Researcher: The target is an HTH arsR-type domain-containing protein from Methanobrevibacter: MEEELIEVISIVQSSENIEKILNYLENRIKTPTKIAKALNLSQANVSRTLKKLMKYGLVEILNPSVKVGRLYTITDLGKKALYYAKK

The starting design is a 92-residue minibinder: QISEEIIRELEKLYNEIEKRFYRSKEKREALRSYFETLLKYMNEFYENAEDLIEDFLDFAGEIIDPSDKAEFEKIAKKNLRKIIRLLAKAAQ

A model of the two together, with the target as the first chain:
Amino acid sequence: MEEELIEVISIVQSSENIEKILNYLENRIKTPTKIAKALNLSQANVSRTLKKLMKYGLVEILNPSVKVGRLYTITDLGKKALYYAKK
Amino acid sequence: QISEEIIRELEKLYNEIEKRFYRSKEKREALRSYFETLLKYMNEFYENAEDLIEDFLDFAGEIIDPSDKAEFEKIAKKNLRKIIRLLAKAAQ
């Protein structure tokens, strides 16, 4: 839906950290620790941001059954939102 | 595209470290989950395969007993070197 896309584009545009995390995950799968290290962000910030991105369907966990070593990547919706947010 | 030879070397490495360094059920489950996900998605992220493997070994080394770290690092470095060579050969 165009309304859903407009909302998620706005979310990406609302935070430099969201854009950075989505860009980093575009061709990668990473743990929150690796994301934090690569982008020089606190683990708390990354954790909160990933939770928000999950809520809006912009990222997903590839191995959700575990509590340790969860691997995140960008979804197709996330890639689309990121593409249009840069316009 | 990941060859069967590379997959076999990854499985060999996984089995070696799992047997030697992971005694907790929780840590074994975390290691297995990570490794199975790596294998499942490696072809999709093939251009970053070396990075994926290095990240796996970093994770594995983070959750072991600190007293085992030196031995783990030796095993990991040796096997990583071999796997990187195989990845480079496959890319030709």

Where do they meet?

Modeller: Mainly along target loops. The binder's second helix lies against the target's Asn27 to Ile29, Leu62, Asn63, Val66, Val68 and Leu71, while aspartates on its third helix pair with the target's Lys30 and Lys34. All structures and binding changes here are computed predictions, not measurements.

Researcher: The first round is T37P. Binder Thr37, in the second helix, rests on the target's Leu62 and Leu71. Does the modelled complex tighten or loosen?

Modeller: It loosens. Proline reaches both leucines, but binder Ser33 loses its contact with target Val66. Lacking a backbone NH, proline probably distorts the helix.

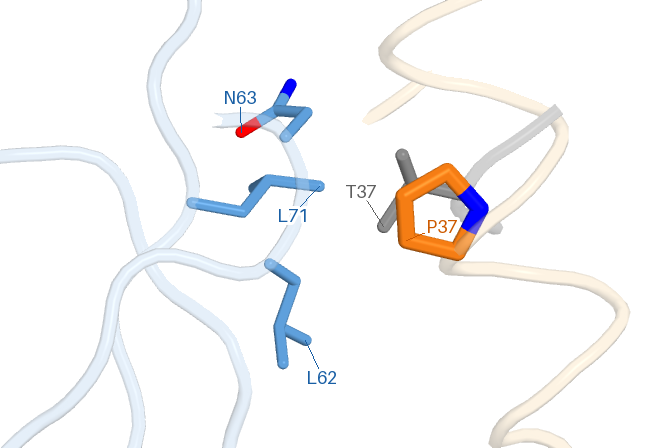
T37P near target Leu62, Asn63 and Leu71, with the old side chain gray, the new one orange and target residues blue. Here and below, any dashes link polar atoms that lie close in one sampled model; the description keeps to bonds found in a majority of the models.

Researcher: Binder Asp55, in the third helix, forms salt bridges with target Lys30 and Lys34. Is D55N predicted to improve on the best design so far?

Modeller: No, it is a large step backward. The pose shifts, with asparagine touching target Leu71 and hydrogen-bonding to the backbone of Ile29. Without the charge, it apparently cannot hold the lysines.

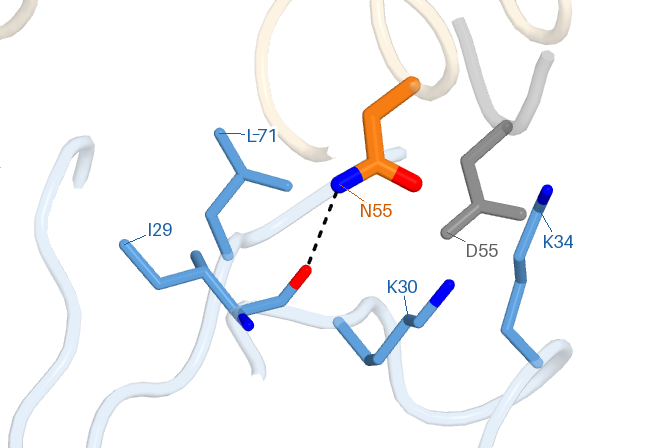
D55N with target Ile29, Lys30, Lys34 and Leu71.

Researcher: Binder Asp58, a turn further along, also pairs with target Lys34. Is complex formation favoured or disfavoured by D58R?

Modeller: Disfavoured, in the prediction. Arginine puts a positive charge near the target's Lys34 and Lys37, likely replacing attraction with repulsion.

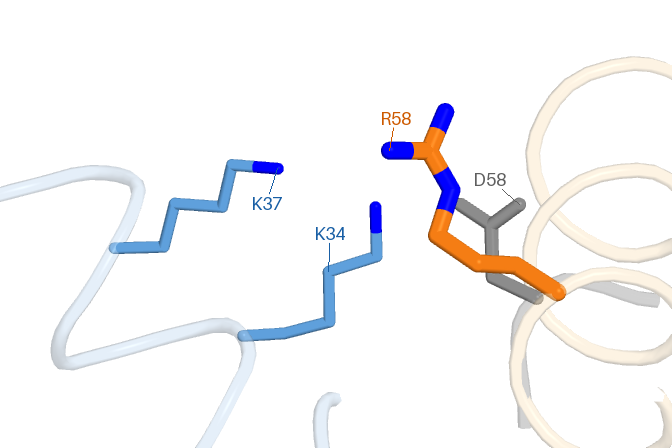
D58R with target Lys34 and Lys37.

Researcher: D55E lengthens the binder's acid between target Lys30 and Lys34. Is predicted binding enhanced?

Modeller: No, greatly diminished. Glutamate pairs only with Lys30. Reach seems to matter as well as charge, with the shorter aspartate placed to serve both lysines.

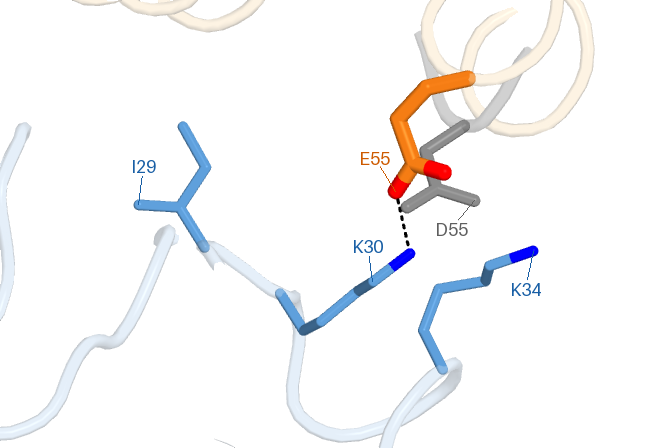
D55E with target Ile29, Lys30 and Lys34.

Researcher: Binder Phe59, in the third helix, lies against target Val68 and Gly69. With F59K, would modelled binding suffer?

Modeller: Yes, badly. No reliable pose emerges, so the new contacts are unknown. A flexible, charged chain is presumably a poor replacement for a flat ring on this nonpolar loop.

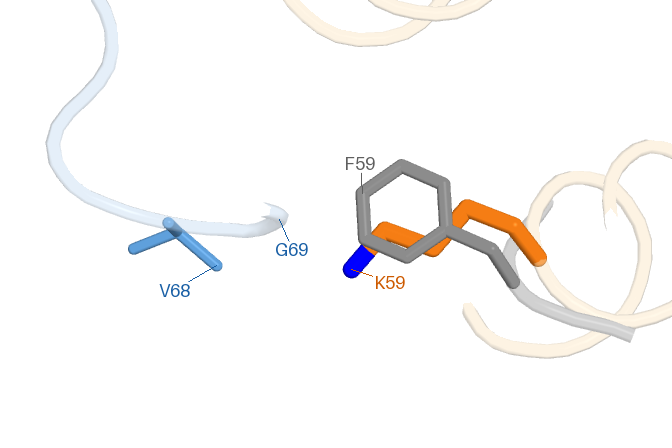
F59K with target Val68 and Gly69.

Researcher: Binder Leu52, also in the third helix, touches target Ile29. Does L52V tighten or loosen the predicted complex?

Modeller: It tightens it, and L52V is carried forward. Valine makes no consistent target contact, but binder Tyr46 now reaches Ile29 and binder Tyr34 reaches target Gly69. The smaller residue may let its neighbours settle, though the salt bridges to target Lys30 are lost, so the contacts explain the gain only partly.

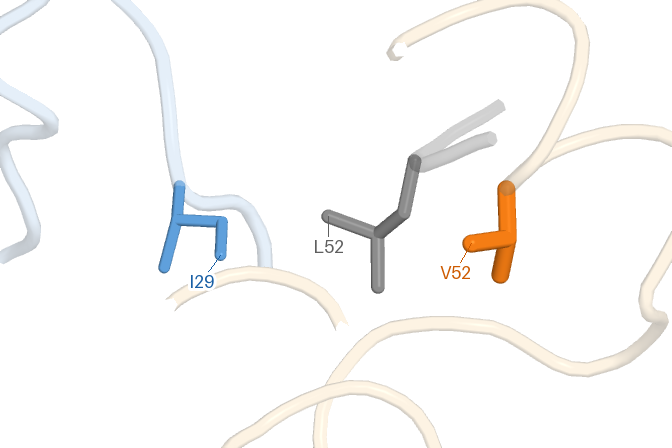
L52V with target Ile29.

Researcher: Binder Tyr34, in the second helix, now touches target Thr31, Gly69 and Leu71. Is Y34M a predicted improvement on the best design so far?

Modeller: Yes, and it is kept alongside L52V. Methionine retains Gly69 and Leu71. The binder's Leu38 gains target Leu71, its Thr37 gains target Asn63, and its Asp55 recovers the bridge to target Lys30. A slimmer, flexible side chain may let the surfaces fit more closely.

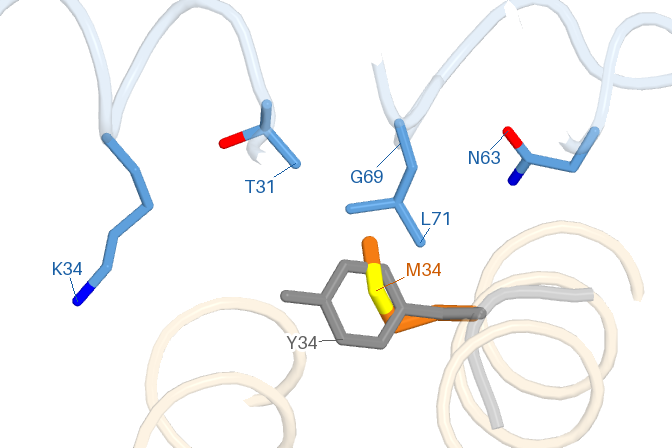
Y34M with target Thr31, Lys34, Asn63, Gly69 and Leu71.

Researcher: Binder Ile75, in the fourth helix, has no regular contact with the target. Does I75F favour or disfavour the modelled complex?

Modeller: It disfavours it. Phenylalanine makes no regular contact either, so the interface offers no explanation. The ring might disturb the binder's own packing.

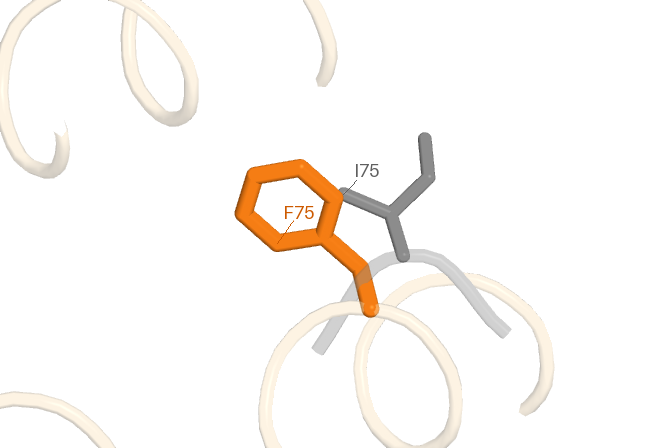
I75F, with no target residue close enough to draw.

Researcher: Binder Leu38, in the second helix, sits against target Leu71. Does L38Q enhance predicted binding?

Modeller: No, it falls sharply. Glutamine only grazes target Ile29 and Leu71, and binder Ala30 loses target Val68. A polar amide probably suits these greasy neighbours poorly.

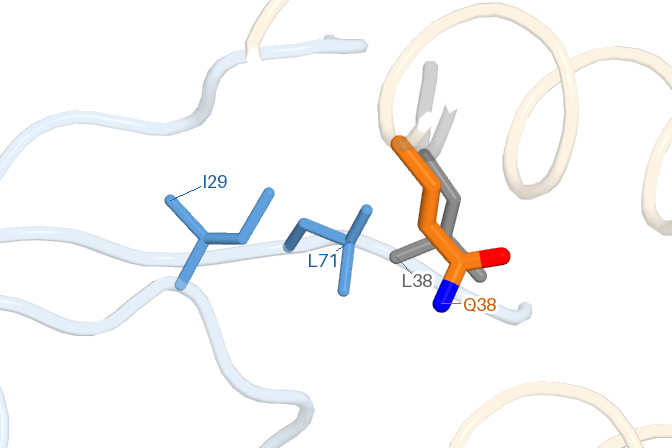
L38Q with target Ile29 and Leu71.

Researcher: Binder Ser33, in the same helix, hydrogen-bonds to target Asn63 and touches Val66. Would binding be expected to suffer with S33N?

Modeller: No, it would hold about steady. Asparagine makes both contacts, so either small polar residue seems adequate, although binder Ala30 slips off target Val68. Serine stays.

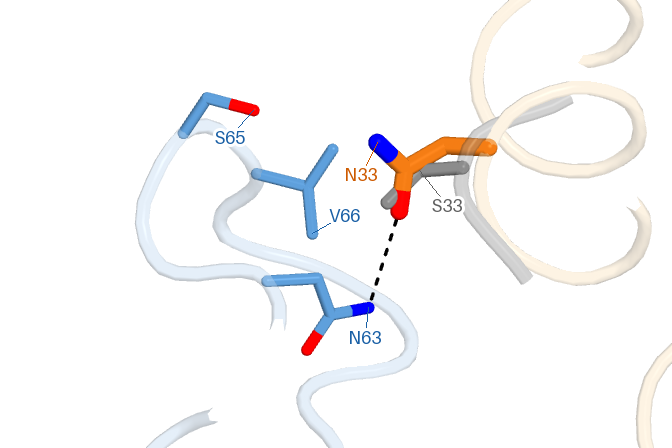
S33N with target Asn63, Ser65 and Val66.

Researcher: Binder Ile64 lies in a loop without lasting target contact. Does I64V tighten or loosen the modelled complex?

Modeller: Neither; it is essentially unchanged, and isoleucine stays. Valine also keeps clear of the target, so losing one carbon probably matters little.

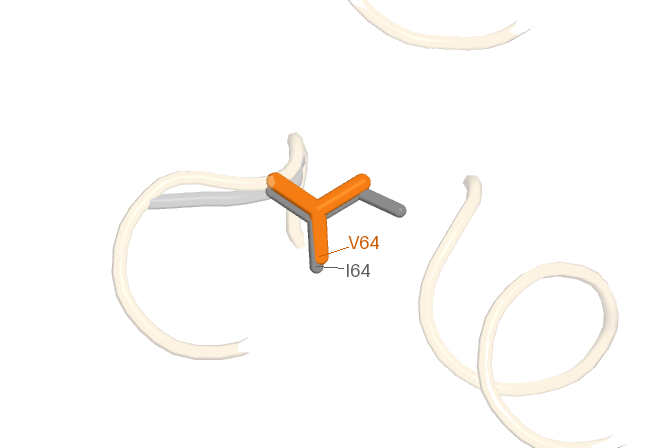
I64V, with no target residue near enough to show.

Researcher: Binder Phe45, in the second helix, covers target Asn27, Arg28 and Ile29. Is F45Y predicted to beat the best design so far?

Modeller: No, they are roughly equal, and phenylalanine stays. Tyrosine covers the same residues, suggesting that the ring does the work and the hydroxyl adds little.

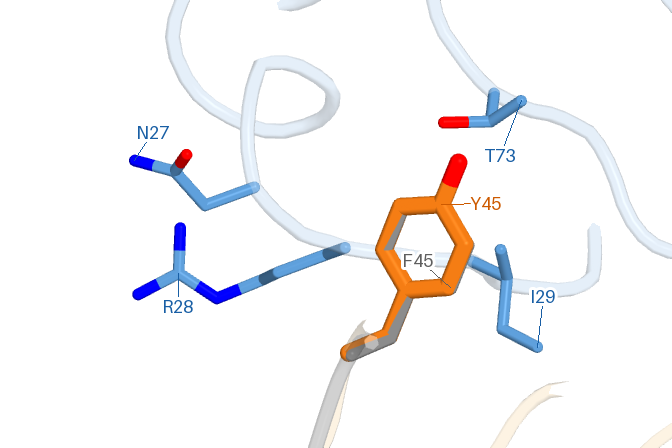
F45Y with target Asn27, Arg28, Ile29 and Thr73.

Researcher: L38F replaces the binder leucine that meets target Leu71. Is complex formation favoured in the prediction?

Modeller: It is disfavoured. Phenylalanine still touches Leu71, and some contacts appear elsewhere, but binder Asp55 loses its bridge to target Lys34 and binder Tyr46 leaves target Ile29. The ring is nonpolar but perhaps the wrong shape.

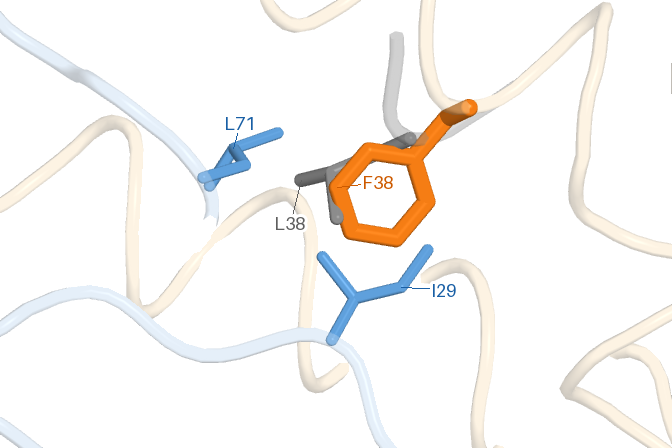
L38F with target Ile29 and Leu71.

Researcher: D55W changes the binder aspartate bridging target Lys30 and Lys34. Is modelled binding enhanced?

Modeller: No, much diminished. The binder adopts a different pose, with tryptophan against target Leu71 and hydrogen-bonded to the backbone of Gly69. These contacts apparently cannot replace two salt bridges.

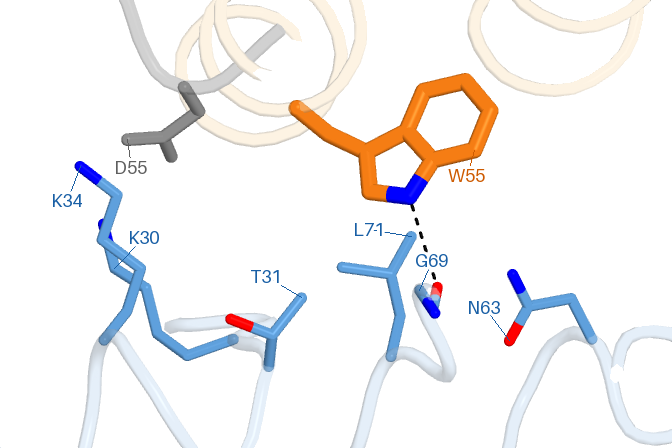
D55W with target Lys30, Lys34, Gly69 and Leu71.

Researcher: And with D55H, at that same binder position between the two target lysines, would predicted binding suffer?

Modeller: Yes, severely. Histidine touches both lysines but forms a salt bridge with neither. All four substitutions here suggest a need for negative charge at aspartate's length.

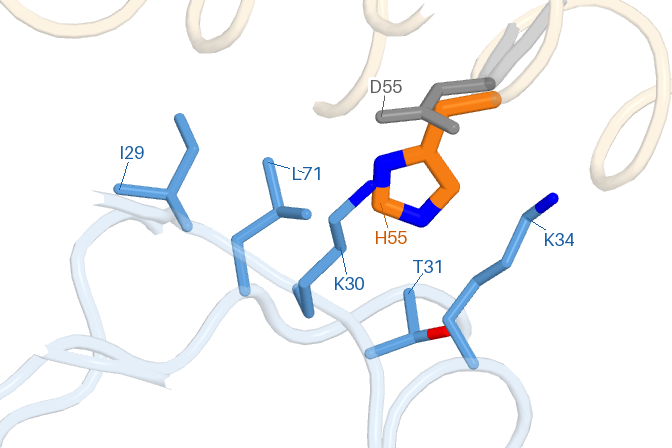
D55H with target Ile29, Lys30, Thr31 and Lys34.

Researcher: Binder Tyr41, in the second helix, leans on target Leu62. Does Y41L tighten or loosen the computed complex?

Modeller: It loosens it greatly, leaving no trustworthy pose to inspect. Leucine may lack the reach or broad face that the ring offers Leu62.

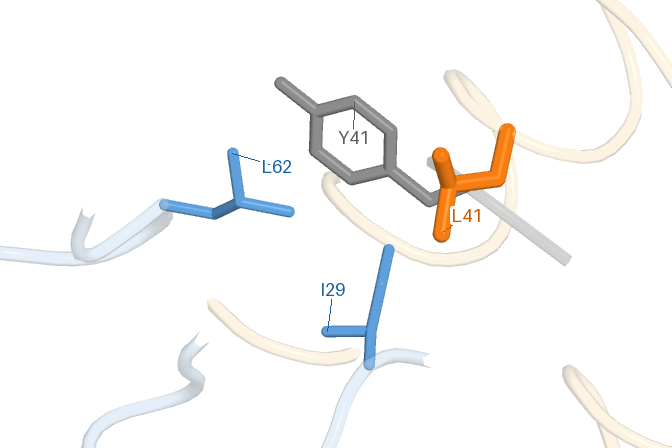
Y41L with target Ile29 and Leu62.

Researcher: L38M again alters the binder's contact with target Leu71. Is it a predicted improvement on the best design so far?

Modeller: No, a step backward. Methionine merely brushes target Ile29 and Leu71. Taken with glutamine and phenylalanine, this suggests that both leucine's nonpolar character and its compact, branched shape count.

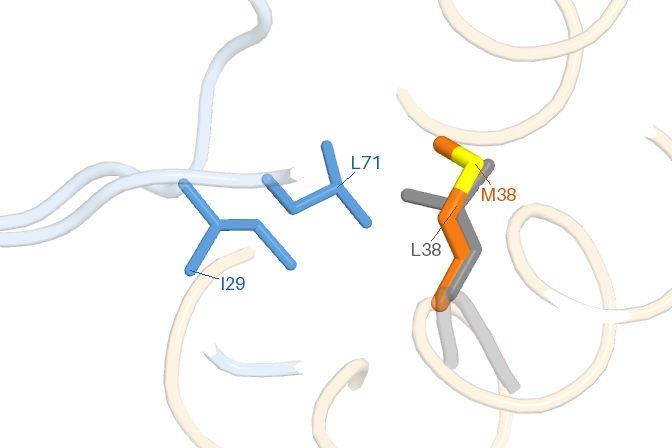
L38M with target Ile29 and Leu71.

Researcher: F59L replaces the binder's ring on target Val68 and Gly69. Does that favour or disfavour the modelled complex?

Modeller: It strongly disfavours it. Leucine leaves both residues for target Leu71, which binder Leu38 no longer touches. Since lysine also fares badly, the flat ring probably matters, lying close where glycine has no side chain.

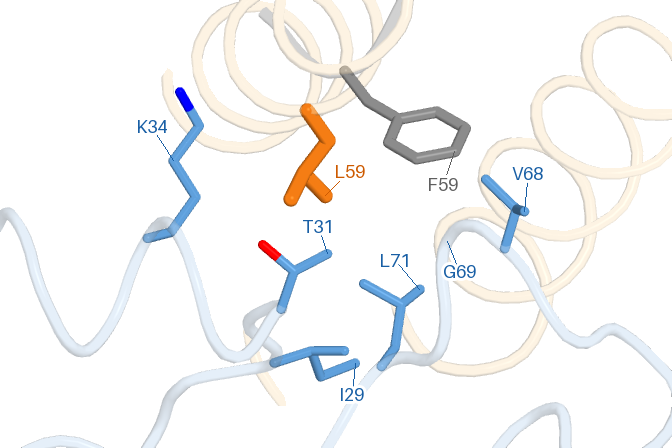
F59L with target Val68, Gly69 and Leu71.

Researcher: Which design comes out best overall?

Modeller: The one with L52V+Y34M, which is predicted to bind better than the start and has a confidently modelled interface: QISEEIIRELEKLYNEIEKRFYRSKEKREALRSMFETLLKYMNEFYENAEDVIEDFLDFAGEIIDPSDKAEFEKIAKKNLRKIIRLLAKAAQ

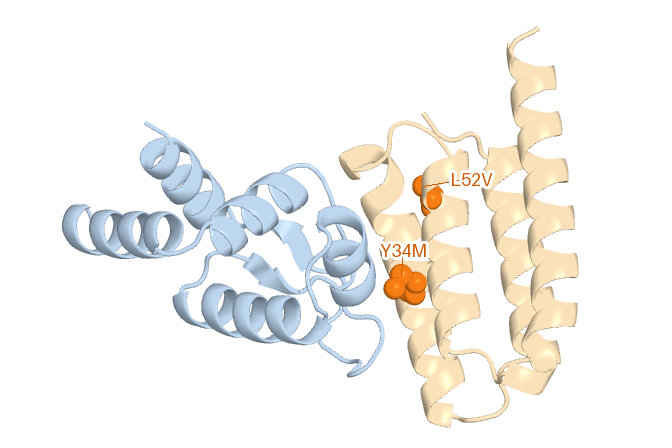
The whole final complex, with the target pale blue, the binder pale orange and side chains that differ from the start as orange spheres.

Researcher: What does this target want from a binder?

Modeller: The predictions favour acids facing its lysines: binder Asp55 for target Lys30 and Lys34, and binder Asp58 for Lys34. They also favour well-fitted packing on its loops, with binder Phe59 on target Val68 and Gly69, binder Tyr41 on target Leu62, and binder Leu38 and Met34 on target Leu71. Methionine at binder position 34 and valine at 52 outperform the larger originals. Binder position 45 accepts phenylalanine or tyrosine, and 33 serine or asparagine.

The predictions argue against neutralising or lengthening the binder's Asp55, placing positive charge at 58, giving up the rings at 41 or 59, changing the shape or polarity of Leu38, and putting proline at 37 or extra bulk at 75.